# Substitutions in a minibinder against a Paenibacillus SCP2 domain-containing protein

The target is an SCP2 domain-containing protein from Paenibacillus.

Target sequence: MGIRDEVEQIVQKINGKPERIRSLQAVYQFNLGNGEFLQVKFHGGQAELFDGTPHKADCRIILSEETFRKLLNNQLNAIAAYMSGALKVEGKLSLAFKLADVLKACF

Starting binder sequence: NIIKEGAKVILDILATKTEEELKIVAKILIKPIKASDEALDLIFRILASARIKILNEAKKQGVSPDDPNTPPGILYKNHKFFVSQIIKLFDAAN

All structures and changes in binding described here are computed predictions, not laboratory measurements.

## The polar edges and the nonpolar centre

Each design is compared with the reference, the best so far, which at first is the starting binder. The binder's R51, in helix 3, hydrogen-bonds to the backbone of target M83 and S84 and rests against S84. What does R51F do to the interaction?

Result: Nothing notable; the predicted interaction holds, and the reference keeps R51. F51 still touches target S84, and the binder's I87 gains contact with target N77. The lost hydrogen bonds appear dispensable here.

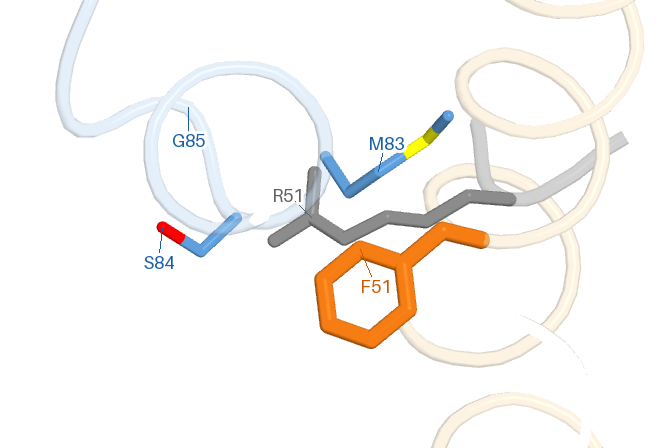
R51F beside target M83, S84 and G85, with the old side chain gray, the new one orange and target residues blue. Only one of the repeated predictions is pictured each time, with dashes for its possible hydrogen bonds; a bond that most other predictions lack is treated as absent in the text.

The binder's D37 touches target S94, while D91, in helix 4, hydrogen-bonds to target N77. Is D37R with D91L a gain or a loss for binding?

Result: Seemingly a large loss, as predicted. The binder has no reliable placement on the target. Leucine cannot make the side-chain hydrogen bond, and arginine may repel nearby target lysines, so either could be responsible.

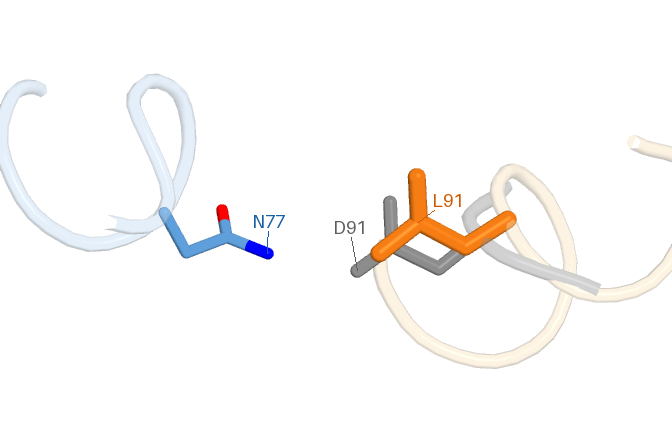
D91L near target N77, with the variant laid onto the earlier design's pose.

The binder's F44 lies against target I79 and F97, while its F82 makes no steady target contact. Is binding worse or better with F44M and F82L?

Result: Better, in the prediction, and this design becomes the reference. M44 keeps the old contacts and adds target M83 and L93, and the binder's R51 now also leans on M83. L82 has no lasting contact. Flexible methionine may fit this nonpolar patch more closely, though neither substitution is tested alone.

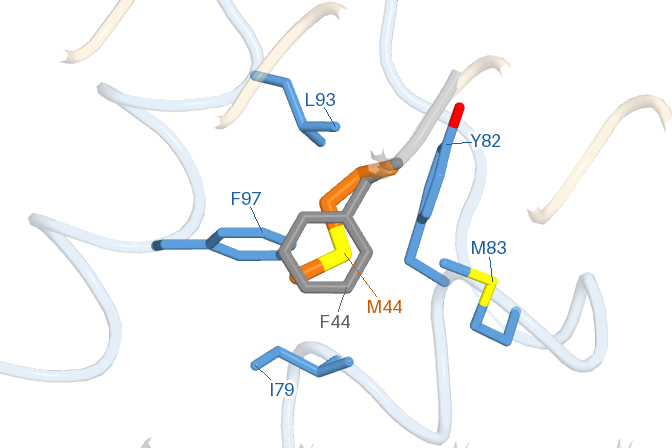
F44M among target I79, Y82, M83, L93 and F97.

## Around the target's Y82 and M83

The binder's small A48, in helix 3, sits against target Y82. Does A48E strengthen, weaken or preserve binding?

Result: Weakens it greatly, by this computed estimate. E48 still meets target Y82, but the binder's R51 no longer rests against target S84. A charge is probably costly to bury on this largely nonpolar surface.

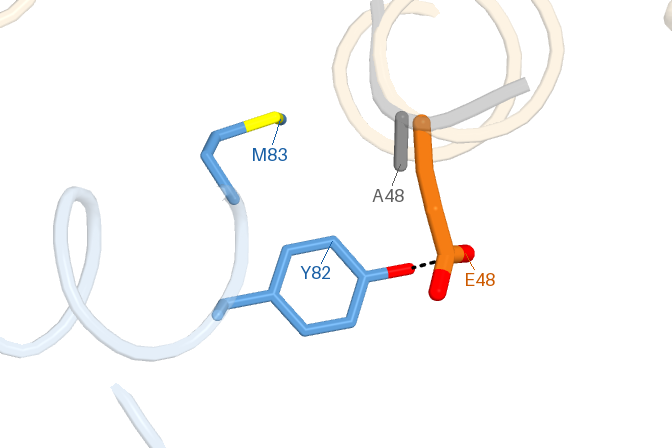
A48E beside target Y82 and M83.

The binder's L47 and V83 converge on target M83 from helices 3 and 4. What do L47G and V83R do to the interaction?

Result: They loosen the predicted interaction severely, leaving no trustworthy bound structure. Glycine removes a side chain and may destabilize the helix, while arginine brings bulk and charge to a nonpolar contact. Either could do the damage.

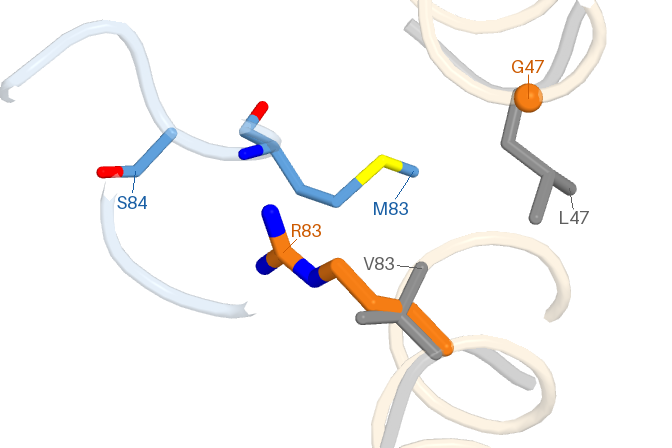
V83R and L47G near target M83 and S84.

The binder's A48 meets target Y82 with only a methyl side chain. Is A48S a gain or a loss for binding?

Result: Seemingly neither; the prediction is a wash, and the reference is unchanged. S48 keeps the contact with target Y82, suggesting that a small, neutral polar group is tolerated where glutamate is not.

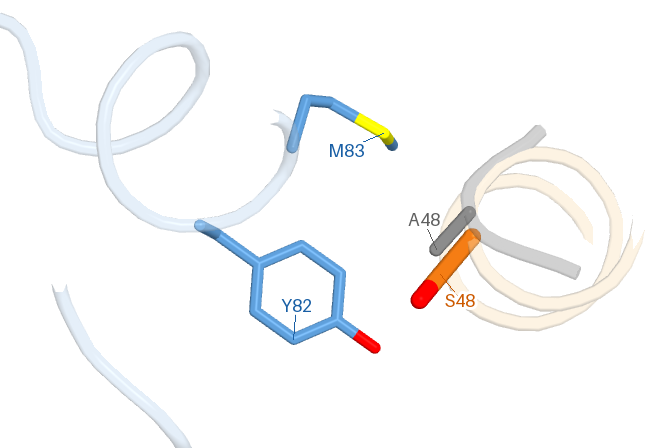
A48S beside target Y82 and M83.

The binder's M44 touches target I79, M83, L93 and F97, and R51 both contacts and hydrogen-bonds to target M83 and S84. Is binding worse or better with M44A and R51N?

Result: Far worse, as modelled. A44 touches only target Y82, and N51 keeps only the backbone bond to target S84. The binder's R45 and A48 pick up target Y82 and M83 respectively, but D91 loses its bond to target N77. Shortening both side chains may hollow out the interface and let it shift.

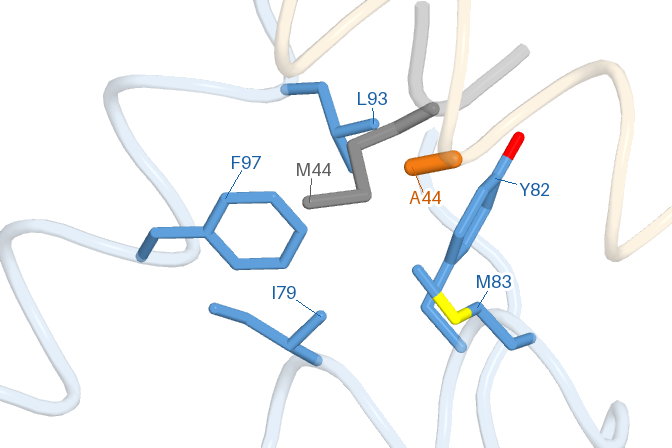
M44A among target I79, Y82, M83, L93 and F97.

The binder's L40 rests on target S94 and F97, one helical turn from where M44 spans target I79, M83, L93 and F97. Do L40Q and M44F strengthen, weaken or preserve binding?

Result: They weaken it, by this prediction. Q40 loses target S94, and F44 loses target L93. This fits a preference for methionine at position 44, although the paired substitution prevents a firm conclusion.

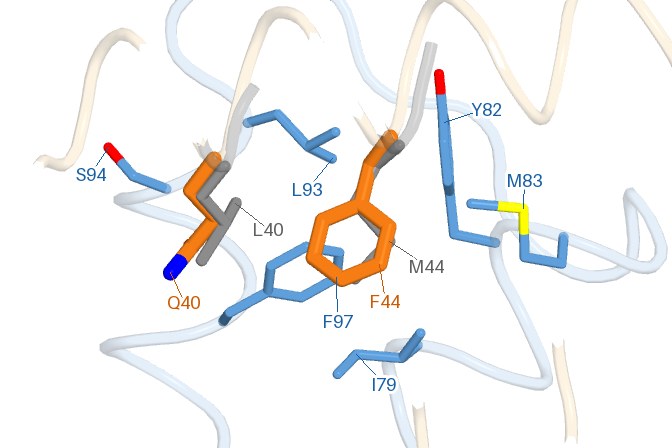
M44F and L40Q with target I79, Y82, M83, L93, S94 and F97.

The binder's I87, in helix 4, nestles against target N77, I79 and A80, while R51 bonds to the backbone of target M83 and S84. What do R51L and I87W do to the interaction?

Result: They loosen the modelled interaction sharply, and no dependable arrangement emerges. Since R51F gives up the same hydrogen bonds harmlessly, crowding by tryptophan is the likelier cause, but it is not isolated.

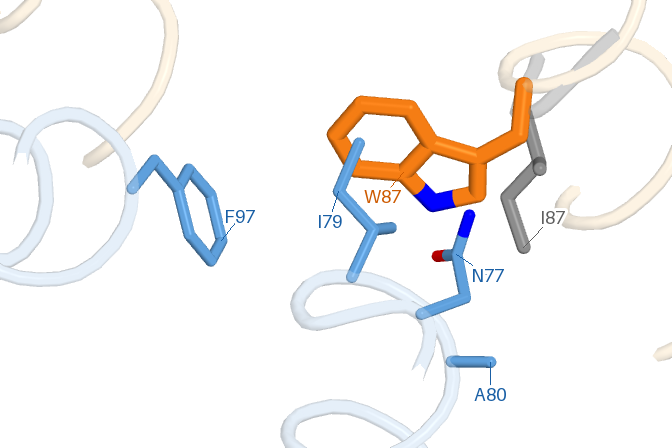
I87W near target N77, I79, A80 and F97, with the variant laid onto the earlier design's pose.

The reference still has A48, whose partner on the target is Y82. Is A48F a gain or a loss for binding?

Result: Seemingly a gain, as computed, and F48 joins the reference. It touches both Y82 and M83 of the target. With serine making no difference and glutamate harmful, the position appears to reward added nonpolar surface.

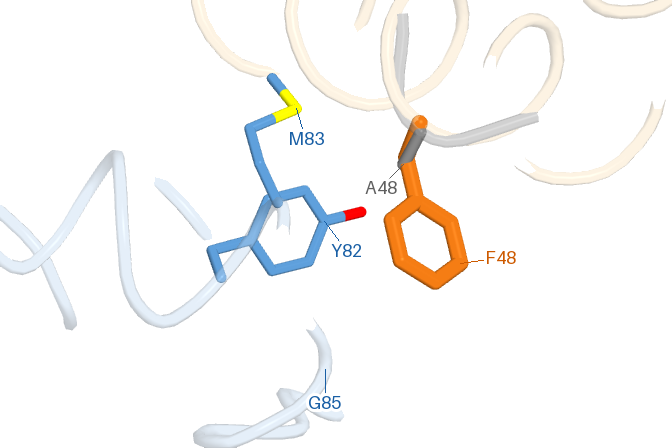
A48F beside target Y82, M83 and G85.

## The flanks of the interface

The binder's R51 now lies along target M83 and S84, bonding to the M83 backbone, and D91 bonds to target N77. Is binding worse or better with R51W and D91L?

Result: Much worse, according to the prediction, which cannot place the binder with confidence. D91L also appears in an earlier large loss, casting suspicion on it, though bulky W51 may contribute.

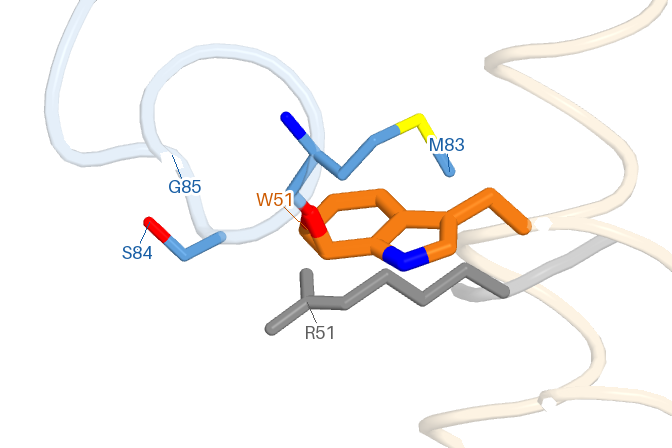
R51W beside target M83, S84 and G85.

Early in helix 3, the binder's D37 touches target S94, and L40 touches target S94 and F97. Do D37E and L40F strengthen, weaken or preserve binding?

Result: They weaken it, by the computed estimate. Both keep their contacts, E37 adds a salt bridge to target K92, and F40 reaches target L93. However, the binder's M44 loses target F97, so the additions may come at the expense of central packing.

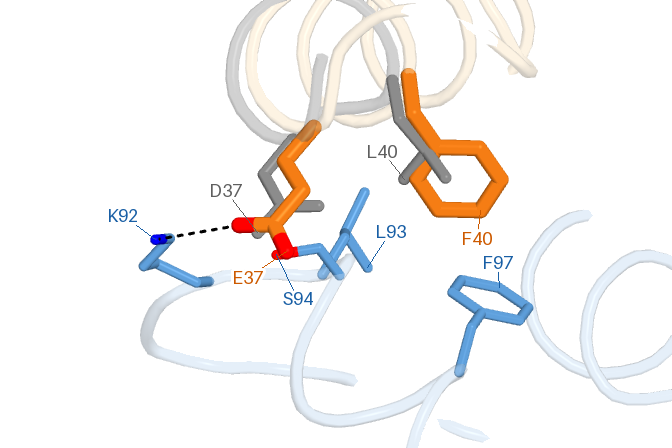
L40F and D37E with target K92, L93, S94 and F97.

The binder's L47 presses against target M83. What does L47W do to the interaction?

Result: It loosens the predicted interaction drastically. No credible bound structure remains to show why, but tryptophan is plausibly too large for the space that leucine fills.

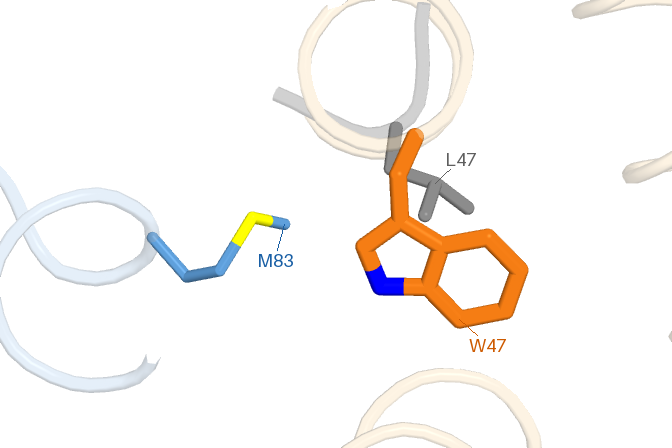
L47W beside target M83.

In helix 4, the binder's V83 touches target M83, and D91 hydrogen-bonds to target N77. Is V83T with D91L a gain or a loss for binding?

Result: Seemingly a heavy loss in predicted binding, with the binder's position left uncertain. Every design carrying D91L fares very poorly, suggesting that the bond to target N77 matters. It never comes alone, however, and here threonine also puts a hydroxyl into a nonpolar contact.

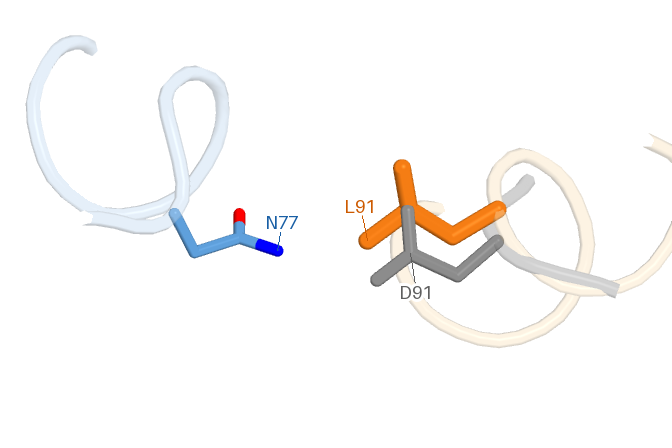
D91L near target N77, with the variant overlaid on the earlier design's pose.

The binder's A92, in the loop after helix 4, has no steady contact with the target. Is binding worse or better with A92D?

Result: Neither; predicted binding is essentially unchanged, and the reference keeps A92. D92 also makes no lasting contact, which probably explains why its charge matters little.

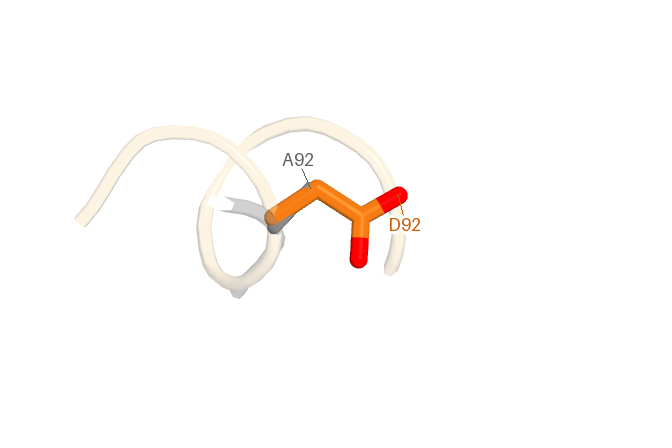
A92D, with no target residue close enough to be drawn.

## Along the target's G91 loop and the following helix

The binder's R45 hydrogen-bonds to the backbone of target G91. Its R51 bonds to the backbone of target M83 and touches M83 and S84. Do R45F and R51H strengthen, weaken or preserve binding?

Result: They weaken it, by this prediction. F45 loses the hydrogen bond and only grazes target Y82, while H51 keeps its hold on target M83 but loses S84. Either loss could account for the decline.

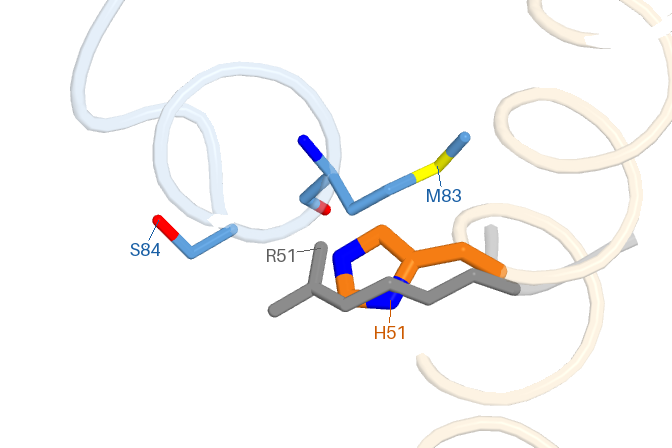
R51H beside target M83 and S84.

The binder's R45 reaches a target loop through its bond to the G91 backbone. What does R45Y alone do to the interaction?

Result: It loosens the modelled interaction. Y45 still bonds to target G91 and also touches target L93, but the binder's D41 loses its bond to the L93 backbone. Arginine may help position D41, one turn away, in a way an uncharged ring cannot.

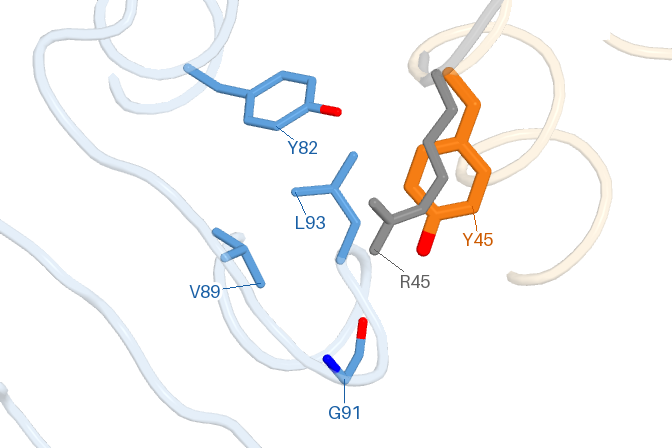
R45Y among target Y82, V89, G91 and L93.

The binder's L40 lies against target S94 and F97, and F90, in helix 4, against target I79. Is L40Q with F90Y a gain or a loss for binding?

Result: Seemingly a gain, as predicted, and both enter the reference. Q40 keeps leucine's contacts, while Y90 retains target I79 and also touches and hydrogen-bonds to target D101. The binder's M44 loses target L93. The tyrosine hydroxyl offers a plausible explanation, but the two substitutions are not separated.

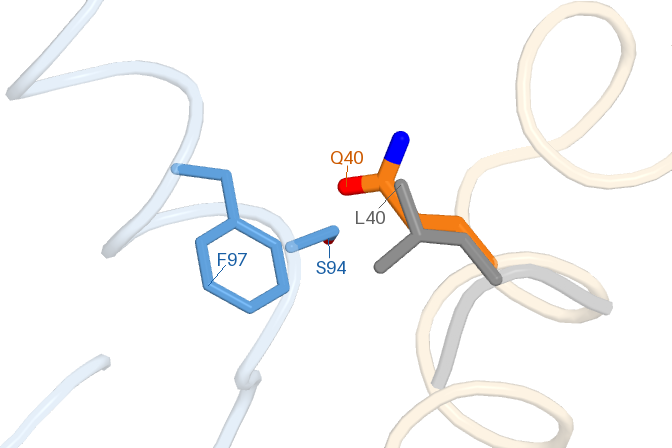
L40Q beside target S94 and F97.

The binder's D41 touches target L93 and bonds to its backbone, and R51 does the same with target M83 and S84. Is binding worse or better with D41T and R51I?

Result: Far worse, in the prediction, with no convincing placement of the binder. Threonine may not reach the target backbone, and isoleucine's side chain cannot hydrogen-bond. Both are also beta-branched, which may strain helix 3.

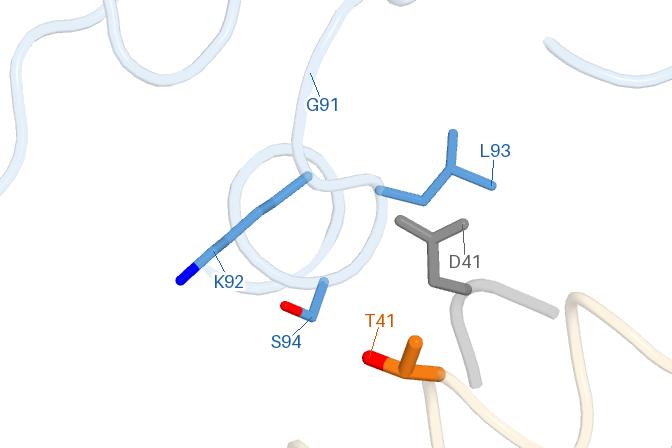
D41T near target G91, K92, L93 and S94.

## The interface as a whole

The best design overall carries L40Q, F44M, A48F, F82L and F90Y, and its predicted binding is far better than that of the starting binder.

Final binder sequence: NIIKEGAKVILDILATKTEEELKIVAKILIKPIKASDEAQDLIMRILFSARIKILNEAKKQGVSPDDPNTPPGILYKNHKFLVSQIIKLYDAAN

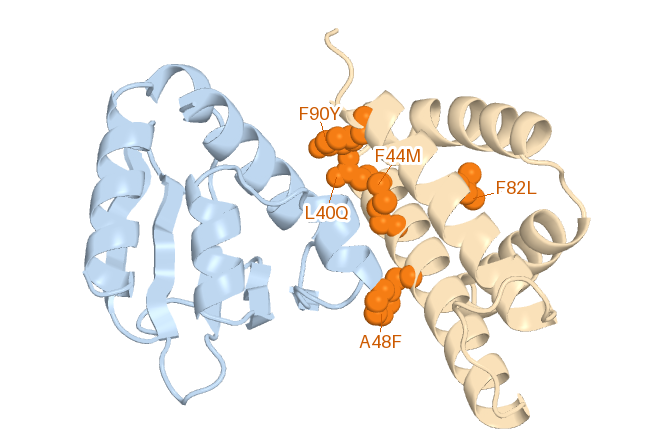
The whole final complex, with the target pale blue, the binder pale orange and side chains that differ from the start as orange spheres.

What does this target want from a binder? The predictions favor a nonpolar centre, presented by helices 3 and 4, over the target's I79, Y82, M83 and F97. On the binder, that means flexible methionine at 44, an aromatic ring at 48, and moderately sized aliphatic side chains at 47, 83 and 87. Only A48F shows its benefit as a lone substitution.

Around that centre, they favor polar side chains that reach specific partners. The binder's D41 and R45 bond to the backbone of target L93 and G91 respectively, Y90 bonds to target D101, and D91 to target N77. In the final design, the binder's D37 also forms a salt bridge with target K98, and Q40 covers target S94 and F97. Binder position 51 accepts arginine or, in the starting design, phenylalanine.

The predictions argue against a negative charge at binder position 48, tryptophan at 47 and aromatic replacements for R45. Less directly, from paired substitutions, they discourage shrinking 44 or 47, making 83 polar, enlarging 87, and giving up the aspartates at 41 and 91. Extra contacts alone do not ensure better predicted binding, since they can displace ones already there.